The target was a Syndetin C-terminal domain-containing protein from Mesangiospermae.

Target sequence: MWMQHACQIQDLLLEYGLEIVAETLIEGLSHVRRCTDEGRALMSLDLQVLINGLQHFVSINVKPKLQTVETFVKAYYLPETEYVHWARSHPEYSKTQVIGLVNLVAMTKSWKRKIRLEVLEKIEASVI

Starting binder: NSSFSSKSSSKGSKKYRKIVAQVLKVLTEIIKQSGSGSDAEEIVKVLERLIKRWAFFDDDDDD

Predicted starting complex, target first:
């Protein structure tokens, strides 16, 4: 009984802490101004290893918490034509966070200015 | 609400990198204290790599 309660408390603390970690990572990623394709890929790999490893520590749903971070990291690789639909499909990210991602990608991959402005404008115009 | 916030998105990035590093370090310590063996060591290594990678994303900004 008390041993089961201690395990539940540890799982709850990790689950709650992982929500904070995930929110913090996404917010931090949305403010990154420069990265390389290789750096982004290595981060995605490290997140996959972390998710898989942490899943062995807790029986509560770790993966959905950190999957949102991995999804945000991987969105860096989307074609420029998919960002508006992606933003609408992922309401868990704020407009500001998605705009930060698009600005990073557009600058890093040298999007034409017209396309960058069109994508940003459509994301800004999304339903409140 | 600071007056530099309108032009400080780059400085905001450095601030968020420090916050991220601190949160990941706290998680690292929780893992070290709650686990033992190779599973915990693997997680700690991954977290330390994440902390390093985050520190480098914008650091060559002013170089």

Nothing was measured in the laboratory; all structures and binding effects were computational predictions.

Once V23A+S34N+F57I was made, the binder was predicted to grip the target more loosely than the starting design, which remained the reference. Binder V23 had rested against target V21 and T24, binder S34 against target Q10, and binder F57 against target V32, C35, G39 and M43. The candidate could not be placed reliably, so the loss of the broad aromatic ring was only a possible cause.

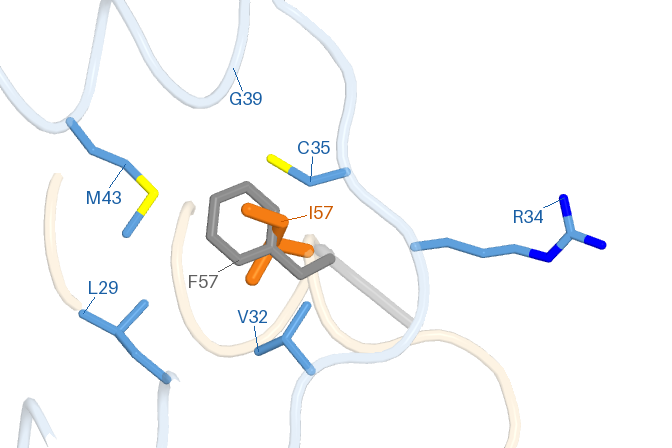
F57I beside target V32, C35, G39 and M43, with the old side chain gray, the new one orange and target residues blue. The close-ups each come from a single predicted structure, whose polar contacts are dashed; the text follows the consensus of the predictions, so the two can differ.

What L50I+W54F+D61N did was boost predicted binding greatly, and this candidate became the reference. Binder F54 met the same target residues as the tryptophan had: L25, G28, L29 and M43. Binder I50 stayed against target D46 and traded target L47 for M43, while binder N61 left target R34 and only grazed R33. The smaller ring and branched isoleucine may have fitted this largely nonpolar patch better, but no mutation was tested alone.

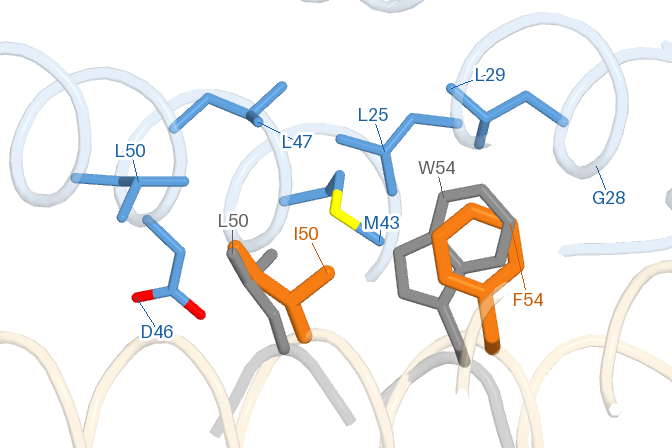
W54F and L50I with target L25, G28, L29, M43 and D46.

Following Y16N+V20N+N61T, the target was expected to be bound far worse than by the reference. Binder Y16 had lain across target E27, G28 and H31, and binder V20 against target T24. No dependable complex emerged. Glycine leaves room on a helix for a flat ring, and a short, polar asparagine probably covered that space poorly.

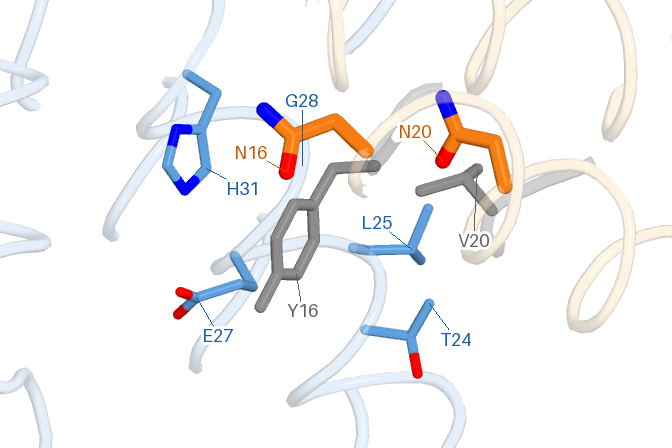
Y16N and V20N laid onto the earlier pose, near target T24, E27, G28 and H31.

With Y16D+L27M+F57M, predicted binding worsened sharply, and the binder's position became uncertain. Binder L27 had only brushed target V21, whereas the rings of binder Y16 and F57 had covered the surfaces around target G28 and V32. Aspartate near target E27 may have added charge repulsion to the loss of both rings.

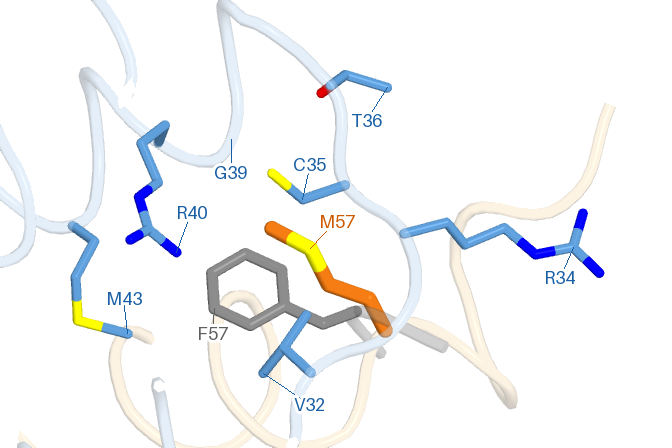
F57M laid onto the earlier pose, near target V32, C35, G39 and M43.

The candidate V23T+L47F+R53Q was classed as roughly neutral for predicted affinity and was not kept. Binder R53 had formed a salt bridge with target D46; glutamine instead hydrogen-bonded to that aspartate and to the backbone of target M43. Binder F47 reached target L18 as well as L50, and binder T23 exchanged target T24 for G17. Gains and losses may have cancelled.

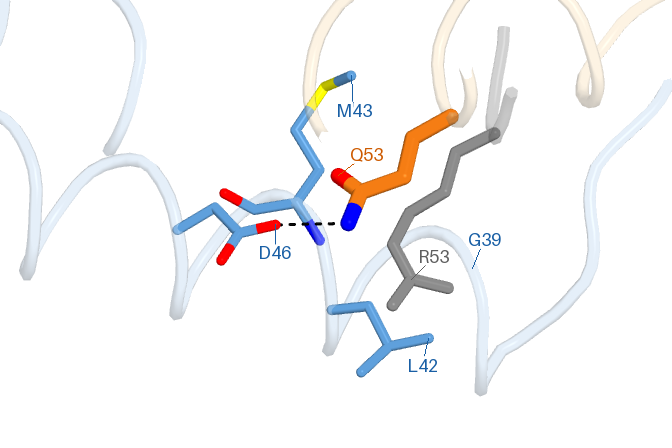
R53Q with target L42, M43 and D46.

The computed affinity of Y16H+I19L+V46Y, set against the reference, came out far behind. Binder V46 had sat among target D46, V49 and L50, where tyrosine may have been too bulky. Binder Y16 changed too, however, and there was no trustworthy structure to separate the effects.

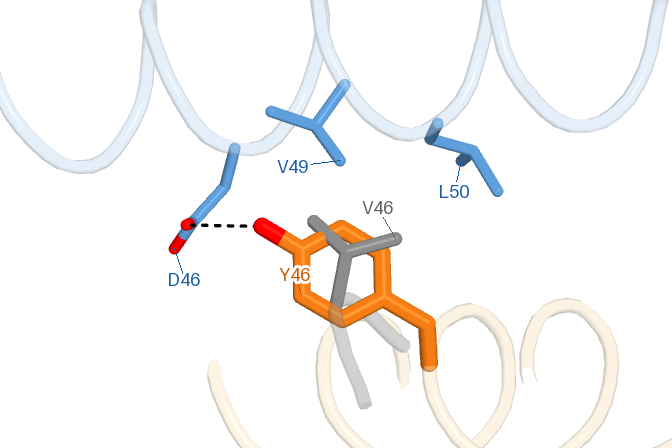
V46Y with target D46, V49 and L50.

Once I19T+V26M+G35N was made, the binder was predicted to grip more tightly, and it became the reference. In the binder's loop, G35 had hardly reached target F57; asparagine leaned on that ring and hydrogen-bonded to target Q10. Binder T19 stayed marginal and binder M26 had no lasting contact. The new amide was thus the likeliest contributor, though it was not isolated and some contacts elsewhere were lost.

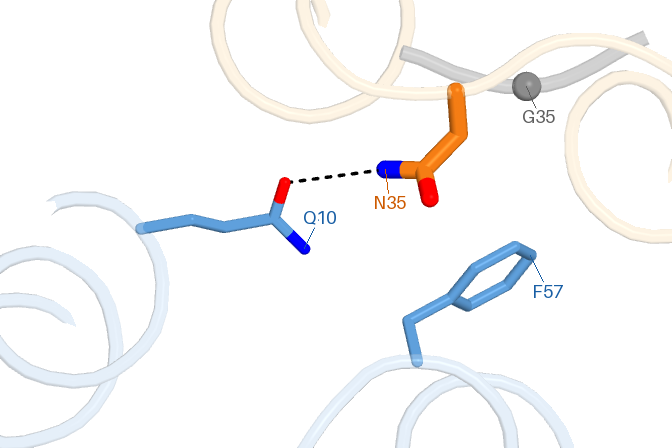
G35N with target Q10 and F57.

What S9E+A40G+R53Q did was reduce modelled binding severely. Binder G40 lacked the methyl group that had touched target F57, and glycine also tends to destabilize helices. Binder Q53 kept only target M43, this time with no hydrogen bond replacing the salt bridge to target D46. Either loss could have mattered, while binder E9 merely skimmed target R33.

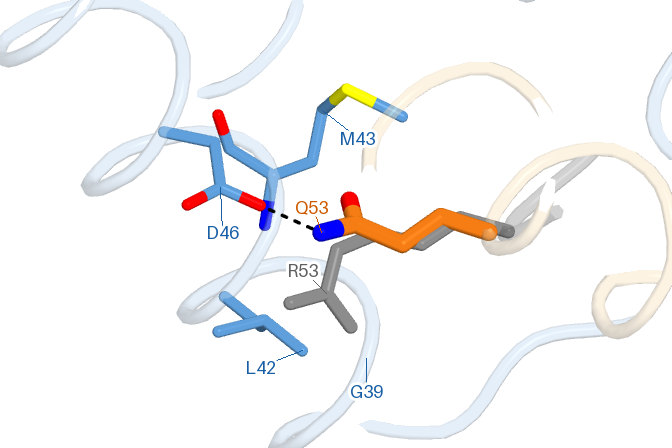
R53Q beside target G39, L42, M43 and D46.

Following I43V+L47F+R53Q, the target was predicted to be bound worse than by the reference. Binder V43 gave up target L50 for L54 and F57, binder F47 added target L18, and binder Q53 replaced its salt bridge with hydrogen bonds. Elsewhere, binder V23, I31 and I50 lost contacts while other residues gained them. These mixed changes did not clearly explain the decline.

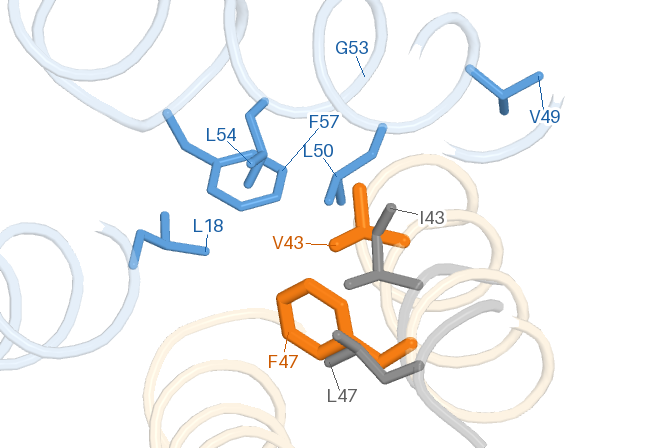
I43V and L47F with target L18, L50, G53, L54 and F57.

For I30T+F57Y+D62Q, computed binding worsened greatly. The binder shifted on the target, and its residue 30 exchanged nonpolar contact with target L14 for a hydrogen bond to target Q10. Binder Y57 kept target V32 but lost C35 and M43, suggesting that the added hydroxyl was poorly accommodated there.

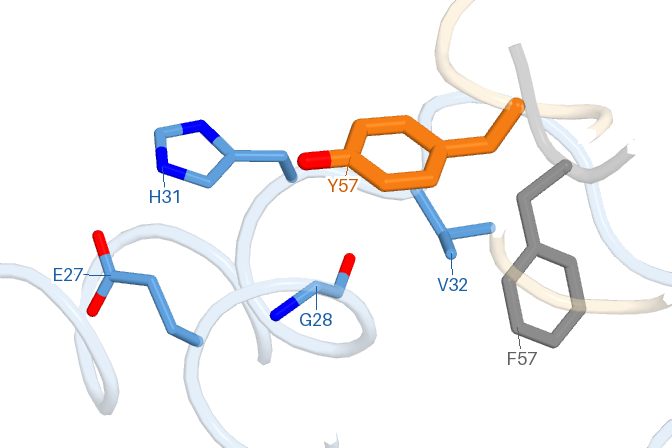
F57Y with target E27, G28, H31 and V32, the old binder laid onto the new pose.

The predictions classed T19L+V46S+F57H as strongly affinity-reducing and gave no reliable arrangement. Binder V46 had touched target V49 and L50, and binder F57 had covered target V32, C35 and M43. Serine and histidine are more polar and plausibly made poorer partners for these greasy surfaces.

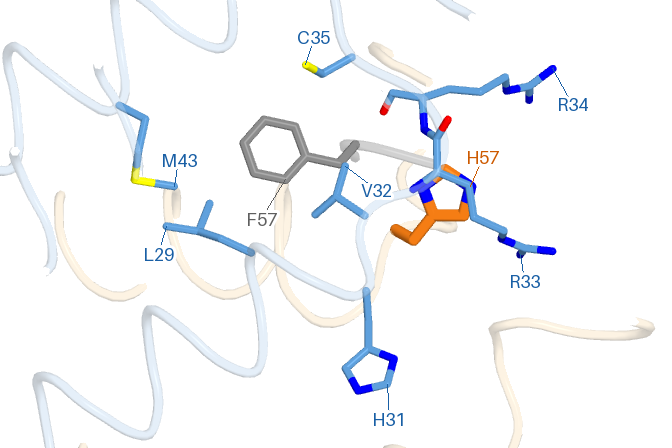
F57H laid onto the earlier pose, near target V32, C35 and M43.

The expected affinity of V20H+V46K+R53V fell far behind that of the reference. Valine could not reproduce the salt bridge from binder R53 to target D46, and lysine put a charge where binder V46 had met target V49 and L50. Both explanations were tentative, since the complex could not be modelled with confidence.

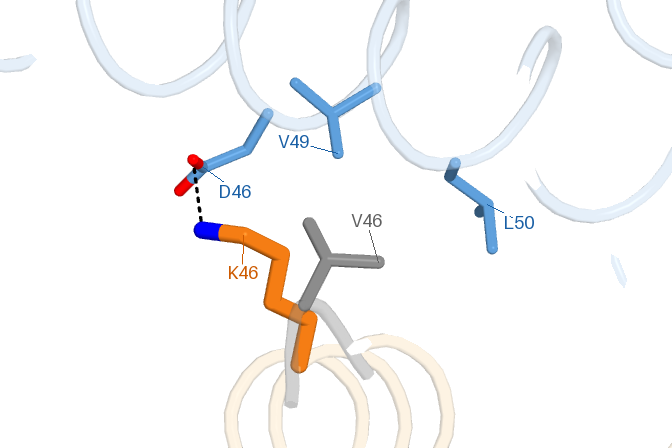
V46K with target D46, V49 and L50.

Once S34I+D39E+I43V was made, the modelled grip tightened, and this candidate became the reference. Binder S34 had hydrogen-bonded to target Q10; isoleucine instead nestled against target Q10, L14, F57 and V58. Binder E39 stayed on target F57, which binder V43 and I31 now also reached, and binder L24 and L27 picked up target V21 and L18, respectively. Fuller burial of nonpolar surface probably helped, although I43V had also appeared in a losing candidate and could not be credited alone.

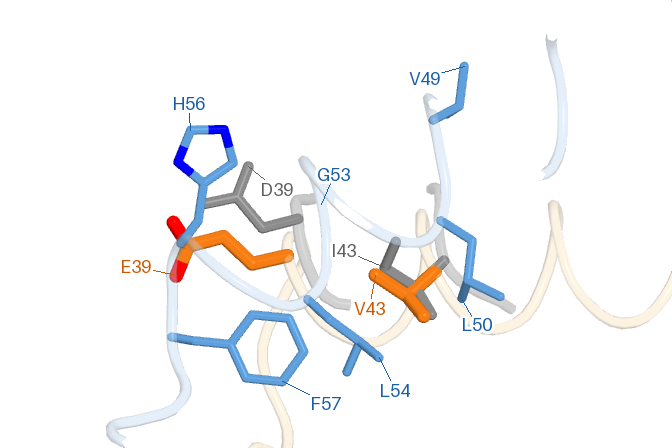
I43V and D39E with target G53, L54 and F57.

What V23T+I30E+E42K did was leave predicted binding about where it was, so the reference stood. Binder T23, similar in shape to valine, kept target I20, V21 and T24. Binder E30 lost target L13 but still touched target L14 and hydrogen-bonded to its backbone, and binder K42 only brushed target V49. These positions appeared to tolerate polar groups.

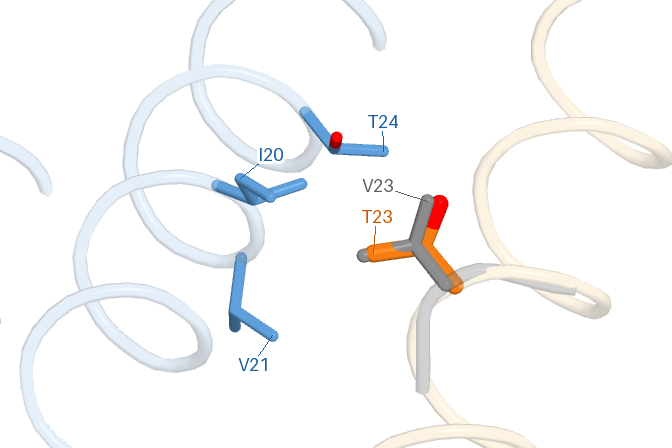
V23T with target I20, V21 and T24.

Following K11R+V46P+F54Q, the target was expected to be bound much worse, and no credible placement was found. Proline probably disturbed the helix that had held binder V46 against the target. Glutamine, meanwhile, offered a polar amide where binder F54 had covered target L25, G28, L29 and M43.

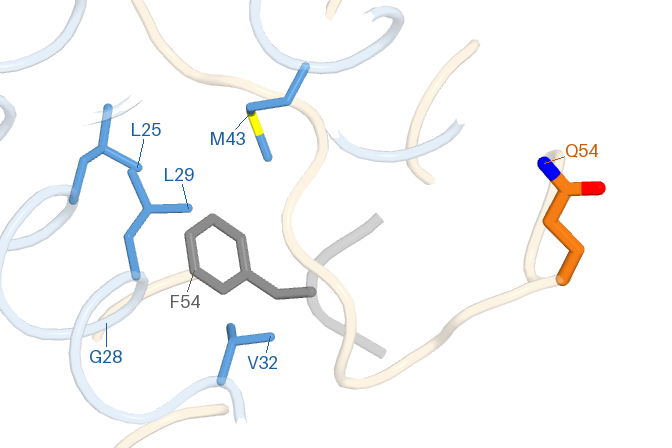
F54Q laid onto the earlier pose, near target L25, G28, L29 and M43.

In the case of Y16L+R53Q+D58L, predicted binding worsened markedly. Binder D58 had hydrogen-bonded to the backbone of target R33 and R34; leucine lost those bonds and touched target H31 instead. Binder Q53 lost target D46 and L42, and binder L16 exchanged target V32 for E27. The new contacts apparently did not make up for the missing polar anchors.

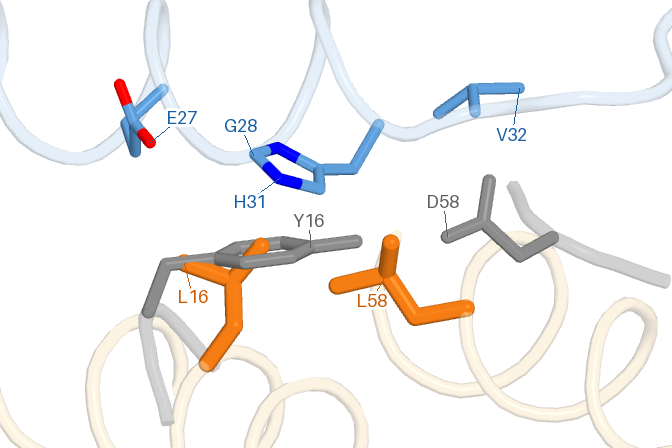
D58L and Y16L with target E27, G28, H31 and V32, the old binder laid onto the new pose.

The candidate F57L+D58L+D60A was computed to be strongly affinity-reducing, with no settled binding mode. It removed the ring of binder F57, the hydrogen-bonding carboxylate of binder D58 and the salt bridge from binder D60 to target R34. Together these losses likely released the target loop running from V32 to C35.

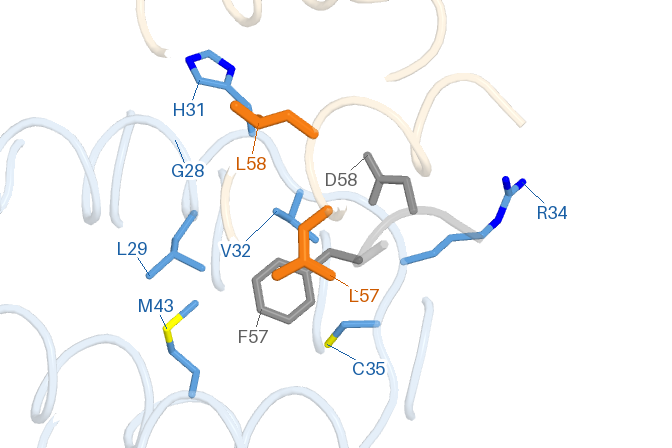
F57L and D58L with target V32, R34, C35 and M43.

The predicted affinity of Y16L+V20L+F54Y came out far behind the reference. Binder Y54 hydrogen-bonded to target D46 but lost target L25 and G28. The whole binder shifted, its L16 leaving target G28, H31 and V32 for T24 and E27, and its L20 meeting target V21 and T24. The new hydrogen bond seemed a poor trade for the coverage around target G28.

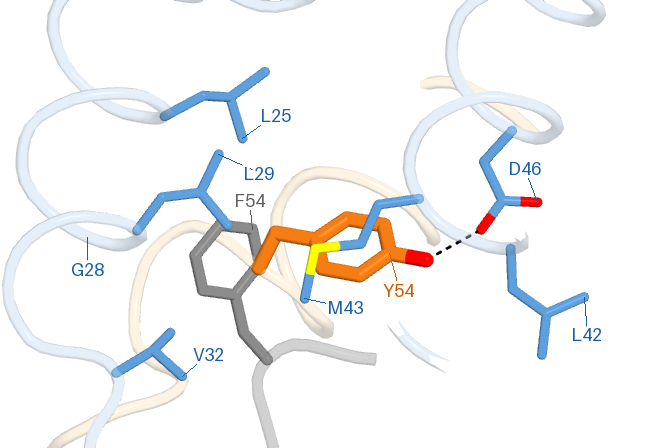
F54Y with target L25, G28, L29, M43 and D46.

Once R49N+F57Y+D58S was made, the binder was predicted to grip far more loosely, and its placement was unresolved. Asparagine lacked the charge that had paired binder R49 with target D46. Binder F57 and D58, which had held the target loop, changed as well, so the blame could not be divided.

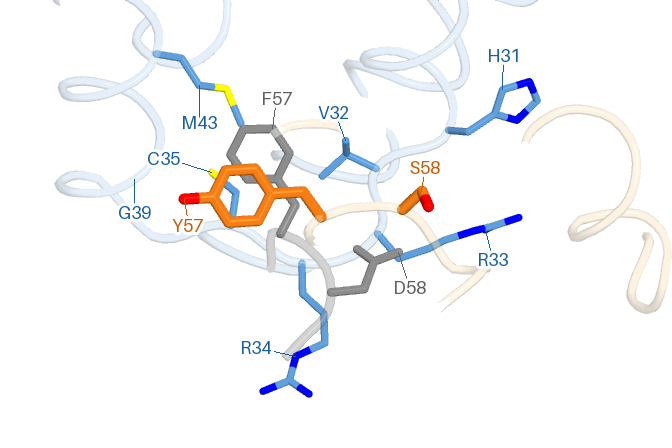
F57Y and D58S with target V32, R33, R34, C35 and M43.

The best design carried L50I+W54F+D61N, I19T+V26M+G35N and S34I+D39E+I43V. It was predicted to bind far better than the starting design, through a confidently modelled interface.

Final binder: NSSFSSKSSSKGSKKYRKTVAQVLKMLTEIIKQINSGSEAEEVVKVLERIIKRFAFFDDDNDD

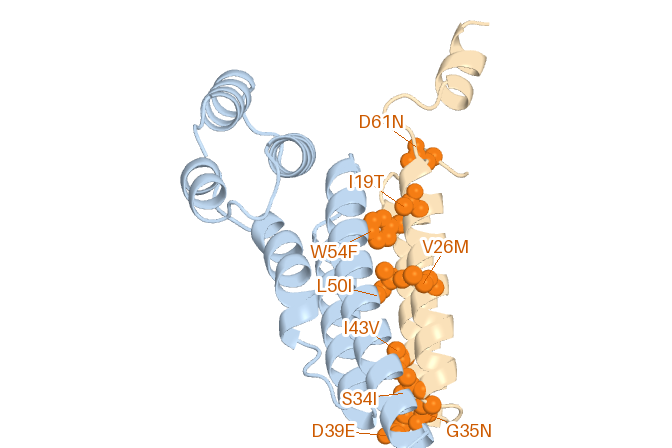
The final complex, with the target pale blue, the binder pale orange and side chains that differ from the start as orange spheres.

Taken together, the predictions favored aromatic rings at binder Y16, F54 and F57, covering the region around target G28, V32 and M43. They also favored a compact valine at binder 46 and aliphatic side chains at binder 34, 43 and 50, with I34, N35 and V43 gathered around target F57. The favored polar anchors were binder R49 and R53 against target D46, and acidic binder D58 and D60 against the target loop bearing R33 and R34.

Because mutations came in groups, each positional preference remained an inference. Binder positions 23 and 30 accepted polar side chains in some combinations, and glutamine at 53 did least harm when it still hydrogen-bonded to target D46, both times alongside L47F. The changes to avoid, by these predictions, were replacing binder Y16, V46, F57 or D58, and putting a polar group at binder 54, even the single hydroxyl of tyrosine.